# Editing an antibody Fv against a Dialister nucleotidyltransferase substrate binding protein

The target was a nucleotidyltransferase substrate binding protein from Dialister, or possibly one domain of it. Its site comprised several helical surfaces and an adjoining loop.

Target sequence: MEKLQVQLRQAGQTLAKFHELAVKEELSDIERDAMIHRFILSYDVLWHCAHDHLLNRHGLDAPTPKRAILDCKALGLIDEKLAEEAIVMNDLRHKATRLGQTGDDPDEVAKEVRKYDLRLQDWLKQLQEKVSG

Starting Fv: VH: QVQLVESGPGLVQPSQSLSITCTVSGFSLTDYAVHWVRQSPGKGLEWLGVISGNGRTNYNAAFISRLSITKDNSKSQVFFKMNSLQPNDTAVYYCDRLITPWNPESYWGQGTLVTVSA VL: DVLMTQSPLSLPVSLGDQASISCRSSQTLEDDYGEAILEWYLQKPGQSPKLLIYKVSNREYGVPDRFSGSGSGTDFTLKISRVEAEDLGVYYCFQRFYELHTFGGGTKLEIK

Here is the predicted structure of the unmutated complex.
Amino acid sequence: MEKLQVQLRQAGQTLAKFHELAVKEELSDIERDAMIHRFILSYDVLWHCAHDHLLNRHGLDAPTPKRAILDCKALGLIDEKLAEEAIVMNDLRHKATRLGQTGDDPDEVAKEVRKYDLRLQDWLKQLQEKVSG
Amino acid sequence: QVQLVESGPGLVQPSQSLSITCTVSGFSLTDYAVHWVRQSPGKGLEWLGVISGNGRTNYNAAFISRLSITKDNSKSQVFFKMNSLQPNDTAVYYCDRLITPWNPESYWGQGTLVTVSA
Amino acid sequence: DVLMTQSPLSLPVSLGDQASISCRSSQTLEDDYGEAILEWYLQKPGQSPKLLIYKVSNREYGVPDRFSGSGSGTDFTLKISRVEAEDLGVYYCFQRFYELHTFGGGTKLEIK
């Protein structure tokens, strides 16, 4: 319990850094690229926390983000709407990691990731509530 | 420092039950799953099952009919029991704490040899 | 069940040689985005298995850089660039991508 609570606190710090850029109306190209990177980090830290909780507390070794999300939903650790959005965010994370390799417009990806600021925070909150219970 | 130590009977007669205790230190059994693996001349390394922090178990299907894993969190002990042993169950039995893929530290016990007399 | 097939079963080498060990799985160990999970362990005589490589290519703390892992899909390789005496023992690949976790059959690295 204590180790996962430390992980979740550290996750909160990662999400806060994403939030700092996500709320700015005007971003330089450097800030835009940083925001996209911080989205990737935020998604990864959340699904790693979910995986560790599933493995260590519930004995479910979820090998992928999608399996971890579905297992969390089945156990009531996150609600169905958040699970659906977390799966969509996984696709967006993959798209973001391939920028520069595909022809996707970084400004359009930035618009998409910005939309998930509050949903990432909600994901952290739902995990925190269930771990604390 | 994280440590796992297996303690078992050494020799078991055919058709008898095996009981092994894994005593852990350096971490809480409520925070980490503990896995069991055995190593035999005929089959090499085999994953047997797991007990999680909340006490949920998952077993290798080949062993599910005769395997039971339990624990006592306050004593930091995990108990492995397997029924109906046969000579091909002769193996070194290990308890371990599985890594997480993004921050792994691997901890295995030293293992305990269990011989099932022919 | 996922079958993990290692080759060779025995690999005799001289000290200083490069060694290459193959592991093939009967099913993909890779997600839809190309990320794979496979581990390599070394068991020295009289010891329990020790983790060398996790997540295909990442060395565990304290593992020398002469060890490297690679691969994707169903085909994975462990290489040792210059074999030393402390590298002798049995190497196992291990998958935990599926609920039933399985080991390869092992490859014994030994002196010619």

Residues were numbered sequentially along each chain, not by an antibody scheme. Every structure and every effect on binding was computed from a model's assessment of the interface, and none was measured.

In the starting design, the first two VH binding loops, CDR-H1 and CDR-H2, met a helix end at target Asn56, Arg57 and His58, while CDR-H3 lay against target Trp47, His48, His51 and Asp52. VL covered the target loop at Asp61, Pro63 and Thr64 and reached target Asp91 and His94.

## 1. VL positions 33 and 96

VL p.Tyr33Leu + p.Arg96His came out far behind the starting design in the prediction. VL Tyr33 in CDR-L1 had hydrogen-bonded to target Asp91 and rested against His94, and VL Arg96 in CDR-L3 had formed a salt bridge with target Asp61. Leucine lacks the hydroxyl and histidine is mostly uncharged, so either edit could have cost a polar contact. The candidate could not be placed reliably on the target.

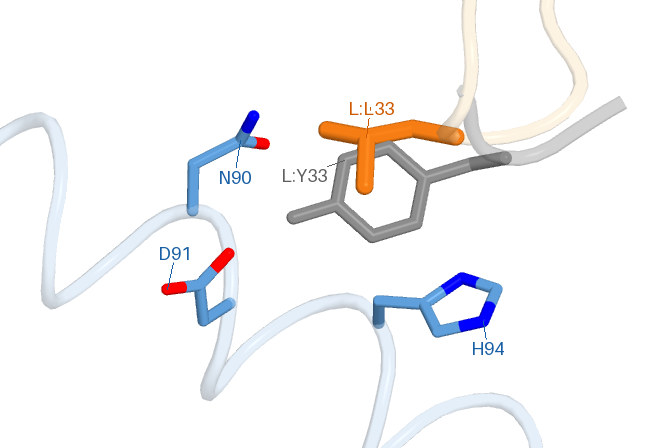
VL p.Tyr33Leu overlaid on the earlier pose near target Asp91 and His94, with the old side chain gray, the new one orange and target residues blue. Throughout, dashed lines are the polar contacts of just the one model drawn; some don't hold up in repeat predictions, and the text doesn't count them.

## 2. VH position 31 and VL position 96

VH p.Asp31Val + VL p.Arg96Asn was predicted to bind far worse than the starting design, still the running best. VH Asp31 in CDR-H1 had only grazed target Glu2 and Asn56. Loss of the VL Arg96 charge opposite target Asp61 seemed the likelier cause, but the edits were not separated and no dependable pose emerged.

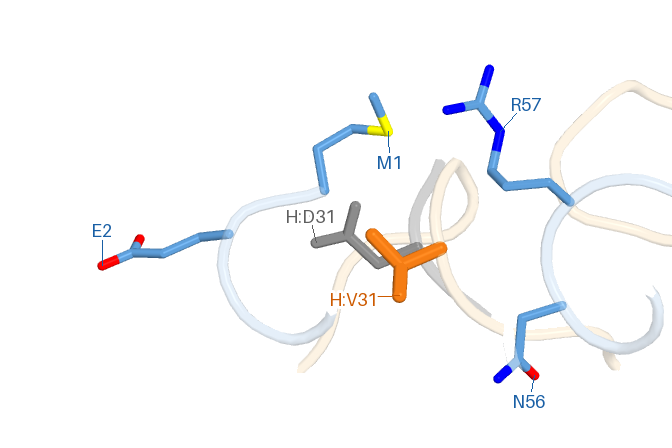
VH p.Asp31Val overlaid on the earlier pose near target Glu2 and Asn56.

## 3. VH position 54

With VH p.Asn54Arg, the candidate fell far behind the running best in the prediction. This CDR-H2 asparagine had lain against target Arg57 and hydrogen-bonded to its backbone and to target His58. The new binding geometry was uncertain, but a long, positive side chain was plausibly a poor neighbour for the target's own arginine.

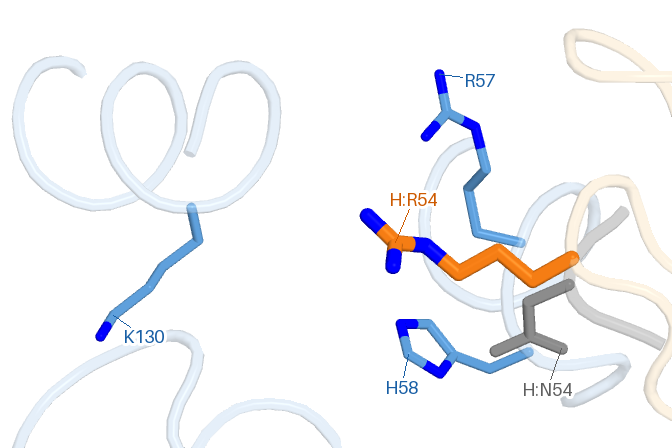
VH p.Asn54Arg with target Arg57, His58 and Lys130.

## 4. VH position 99 and VL positions 31 and 33

Predicted binding was far worse for VH p.Ile99Val + VL p.Asp31Arg + VL p.Tyr33Trp than for the running best. VH Ile99 had made marginal contact with target Leu55, and VL Asp31 had leaned on target Thr64. The VL edits enlarged two CDR-L1 side chains, reversed a charge and removed the hydroxyl facing target Asp91. Without a trustworthy pose, no single cause could be identified.

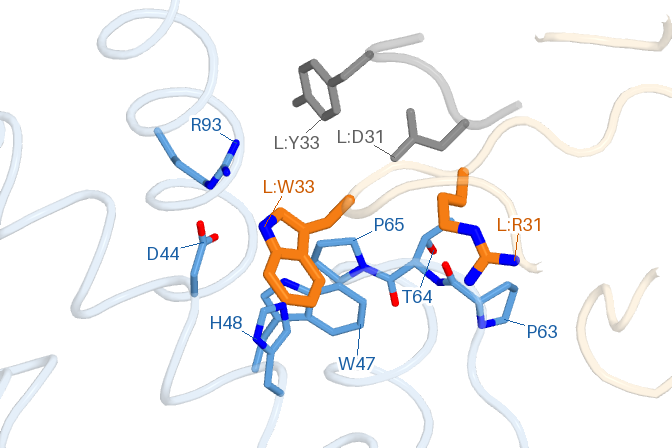
VL p.Asp31Arg + p.Tyr33Trp overlaid on the earlier pose near target Trp47, Thr64 and Arg93.

## 5. VH position 52

VH p.Ser52Leu left the candidate far behind the running best in the prediction. The CDR-H2 serine had nestled against target Arg57 and His58, hydrogen-bonding to the Arg57 backbone. No reliable complex was obtained with leucine, whose branched side chain probably needed more room than this close approach allowed.

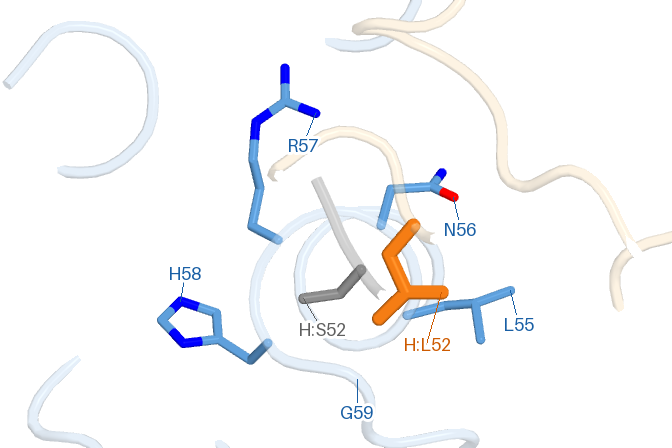
VH p.Ser52Leu with target Arg57, His58 and Gly59.

## 6. VH position 101

VH p.Pro101Phe came out far ahead in the prediction and became the running best. Proline at this CDR-H3 position had scarcely reached target His51. Phenylalanine packed against target Trp47, His48, His51 and Asp52, and its backbone hydrogen-bonded to Asp52. The gain plausibly reflected a broad ring meeting an aromatic patch, together with a backbone NH that proline lacks.

Neighbouring VH Trp102 also shifted. Its side chain gave up target Trp47, His51 and a hydrogen bond to Asp52, and settled against target Gln7, Gln10 and Cys49.

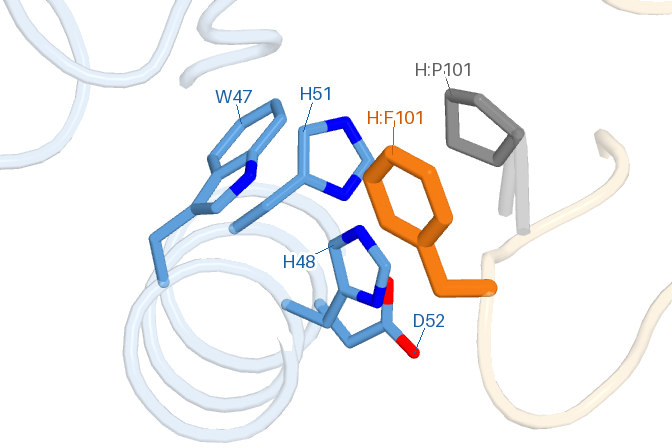
VH p.Pro101Phe with target Trp47, His48, His51 and Asp52, the old binder overlaid on the new pose.

## 7. VH positions 30 and 54 and VL position 31

The candidate VH p.Thr30Glu + VH p.Asn54Gly + VL p.Asp31Asn was predicted to bind far worse than the new running best. VH Glu30 kept the backbone hydrogen bond to target Arg57, and VL Asn31 still touched target Thr64. VH Gly54 retained only its main-chain bond to Arg57, while VH Ala33 lost a hydrogen bond and packing with target Asn56. A flexible glycine may have loosened this region, although its effect was not isolated.

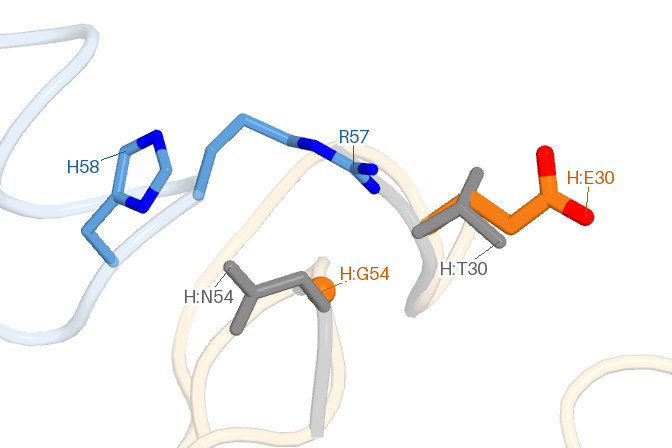
VH p.Thr30Glu + p.Asn54Gly with target Arg57 and His58.

## 8. VH position 101

The prediction put VH p.Phe101Arg behind the running best. Arginine still lay along target Trp47, His48 and His51 and kept the backbone bond to Asp52, though it no longer packed against that residue. It also hydrogen-bonded to the backbone of target Pro63. Its long chain and flat charged end apparently replaced the aromatic ring only in part.

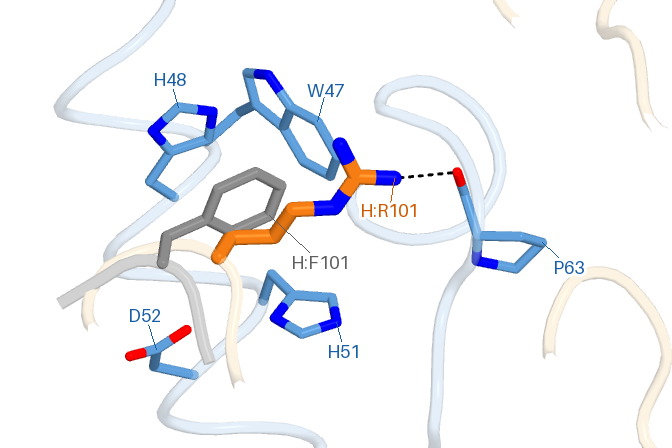
VH p.Phe101Arg with target Trp47, His48, His51, Asp52 and Pro63.

## 9. VH position 101

VH p.Phe101Asn was predicted to bind far worse than the running best, and its placement was unresolved. Short, polar asparagine probably could not cover target Trp47, His48 and His51 as phenylalanine had. Because asparagine also has a backbone NH, that group alone appeared insufficient.

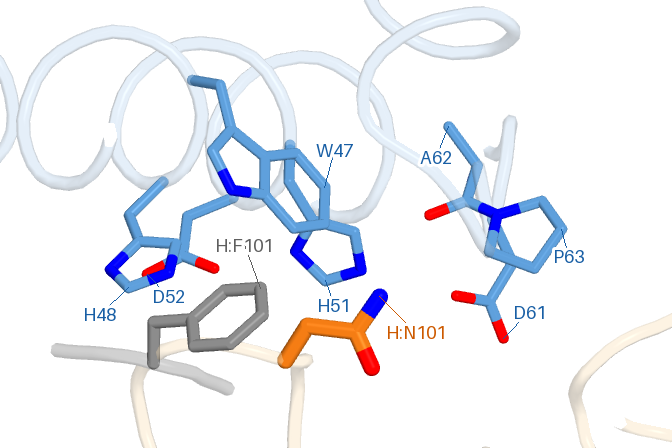
VH p.Phe101Asn overlaid on the earlier pose near target Trp47, His48 and His51.

## 10. VL position 33

VL p.Tyr33Lys came out behind the running best in the prediction. Like tyrosine, lysine lay against target Asp91 and His94. It replaced the hydrogen bond to Asp91 with a salt bridge and added a backbone hydrogen bond to His94. These contacts did not explain the decline, although a rigid ring may have suited the surface better than a flexible chain.

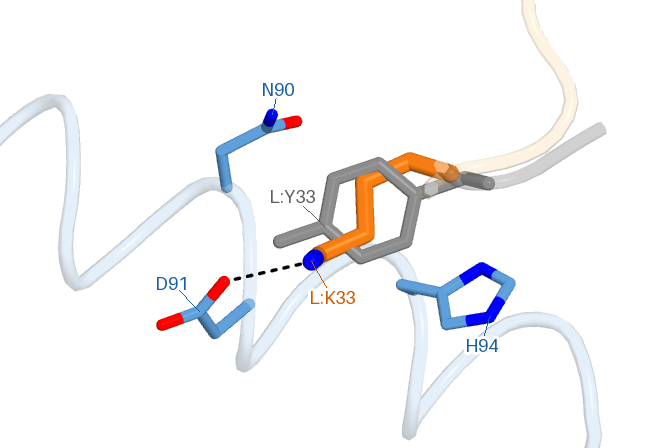
VL p.Tyr33Lys with target Asn90, Asp91 and His94.

## 11. VH position 101 and VL positions 97 and 101

For VH p.Phe101Asn + VL p.Phe97Trp + VL p.His101Ala, predicted binding was far worse than for the running best. In CDR-L3, VL Phe97 had covered target Pro63 and Thr64, and VL His101 had hydrogen-bonded to target Asp61. New contacts could not be assigned. The VH edit had already caused a large setback alone, so this candidate revealed little about the VL edits.

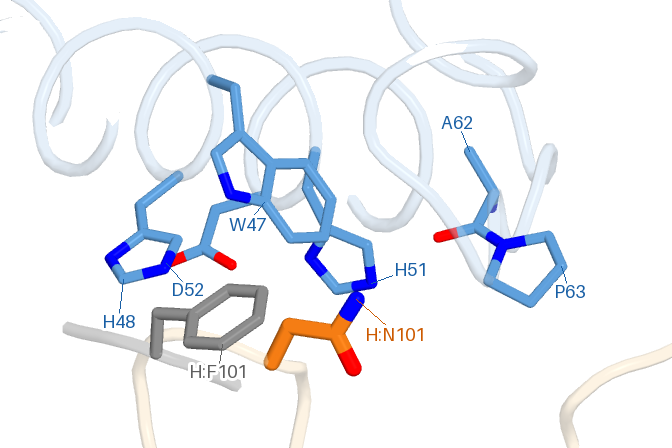
VH p.Phe101Asn overlaid on the earlier pose near target Trp47, His51 and Pro63.

## 12. VH position 32 and VL positions 33 and 96

VH p.Tyr32Pro + VL p.Tyr33Ala + VL p.Arg96Ala finished far behind the running best in the prediction. The edits removed side chains that had met target Asn56, the Asp91 and His94 pair, and Asp61, respectively. No credible pose remained, perhaps because three parts of the interface were weakened together. Proline may also have distorted CDR-H1.

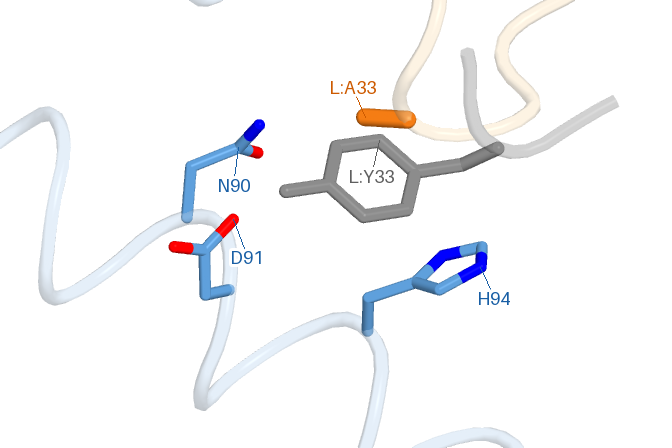
VL p.Tyr33Ala with target Asn90, Asp91 and His94.

## 13. VH positions 52 and 102

VH p.Ser52Ala + p.Trp102Ser was predicted to bind better, and both edits entered the running best. VH Ala52 lost the serine's hydrogen bond to target Arg57 but stayed against His58, suggesting that smallness mattered more here than the hydroxyl. VH Ser102 gave up the tryptophan's contacts with target Gln10 and Cys49, kept Gln7, and added a side-chain hydrogen bond to target Asp52 beside the existing backbone one.

Elsewhere, VH Asp31 gained packing with target Met1, and VH Leu98 with target Leu55. Reduced bulk may have let VH sit closer, but neither edit could be credited alone.

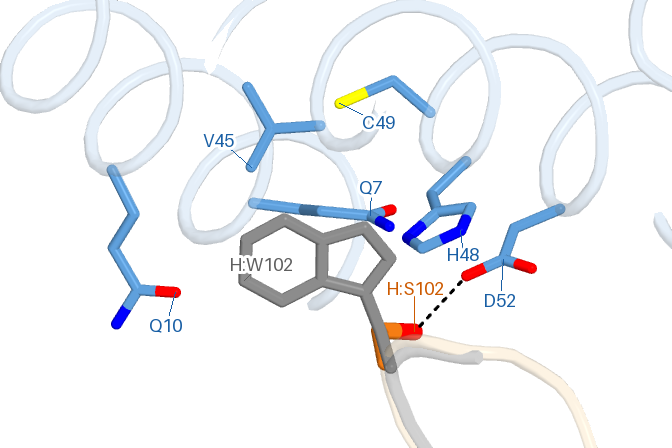
VH p.Trp102Ser with target Gln7, Gln10, Cys49 and Asp52.

## 14. VH position 54

VH p.Asn54Ala came out about level with the running best in the prediction and was not carried forward. Alanine lost the side-chain hydrogen bonds to target Arg57 and His58 but kept the main-chain bond and packing with Arg57. VH Gly53 gained its own main-chain bond to that residue. Backbone pairing and a compact side chain therefore seemed sufficient.

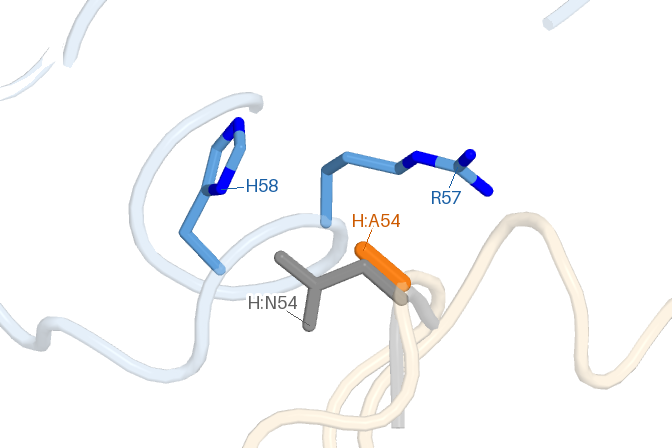
VH p.Asn54Ala with target Arg57 and His58.

## 15. VH position 106 and VL positions 60 and 101

The prediction placed VH p.Ser106Arg + VL p.Glu60Ala + VL p.His101Tyr ahead, making this candidate the running best. Neither VH position 106 nor VL position 60 touched the target consistently, before or after. VL Tyr101, like histidine, lay against target Asp61 and hydrogen-bonded to it.

VH Gly53 and Arg56 gained hydrogen bonds to the target backbone at Arg57 and Gly59, respectively, while packing was lost between VH Arg56 and target Leu60 and between VH Phe101 and target Asp52. Tyrosine may have met Asp61 with better geometry, but indirect effects of the other edits could not be excluded.

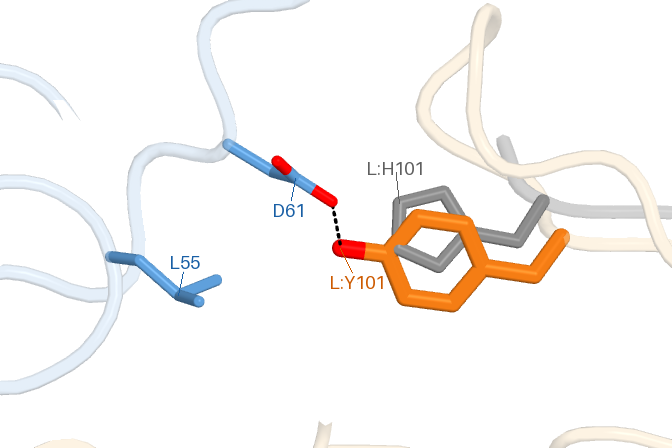
VL p.His101Tyr with target Leu55 and Asp61.

## 16. VH positions 31, 32 and 53

VH p.Asp31Ser + p.Tyr32Ser + p.Gly53Asp was predicted to bind far worse than the running best. VH Asp31 and Tyr32 had engaged target Met1 and Asn56, which the serines only brushed. VH Asp53 formed a salt bridge with target Arg57, and VH Val50 and Asn58 gained contacts around target Gly59. However, VH positions 30, 53 and 54 lost backbone hydrogen bonds to target Arg57, and VH Ala33 lost one to target Asn56. The new contacts apparently did not offset these losses.

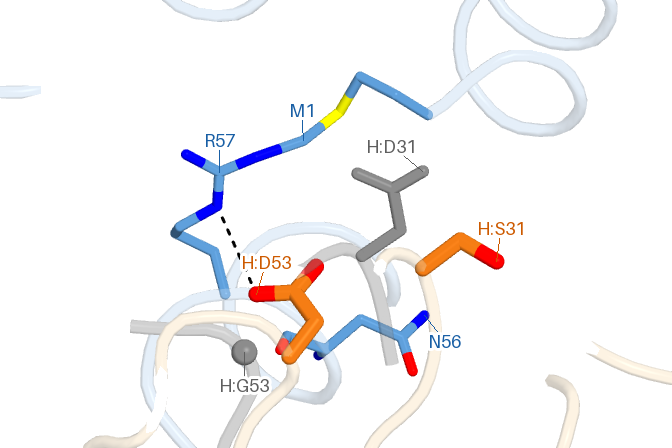
VH p.Asp31Ser + p.Gly53Asp with target Met1, Asn56 and Arg57.

## The final design and the target's preferences

Candidate 15 was the overall best and was predicted to bind far better than the starting design. It carried VH p.Ser52Ala + p.Pro101Phe + p.Trp102Ser + p.Ser106Arg and VL p.Glu60Ala + p.His101Tyr.

Final Fv: VH: QVQLVESGPGLVQPSQSLSITCTVSGFSLTDYAVHWVRQSPGKGLEWLGVIAGNGRTNYNAAFISRLSITKDNSKSQVFFKMNSLQPNDTAVYYCDRLITFSNPERYWGQGTLVTVSA VL: DVLMTQSPLSLPVSLGDQASISCRSSQTLEDDYGEAILEWYLQKPGQSPKLLIYKVSNRAYGVPDRFSGSGSGTDFTLKISRVEAEDLGVYYCFQRFYELYTFGGGTKLEIK

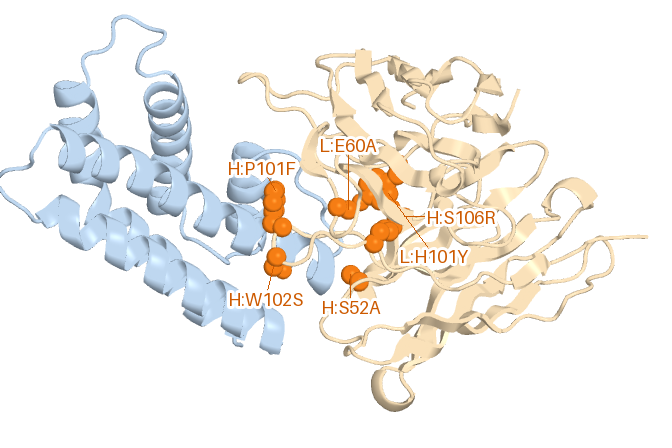
The final complex, with the target pale blue, the binder pale orange and side chains differing from the start as orange spheres.

The predictions most clearly favored phenylalanine at VH 101, against target Trp47, His48 and His51. They also favored backbone hydrogen bonds from CDR-H1 and CDR-H2 to target Asn56 and Arg57, with a small residue at VH 52 and asparagine or alanine at VH 54. In VL, the preferred designs kept Tyr33 facing target Asp91 and His94, Arg96 paired with target Asp61, and Phe97 over target Pro63 and Thr64. VH Ser102 and VL Tyr101, hydrogen-bonding to target Asp52 and Asp61 respectively, were supported only as parts of combined edits.

The predictions disfavored proline, asparagine and, less strongly, arginine at VH 101, bulky residues at VH 52 or 54, and lysine at VL 33. They also went against every combination that removed VL Arg96 or sacrificed backbone hydrogen bonds at the target's helix end, even when a new salt bridge formed.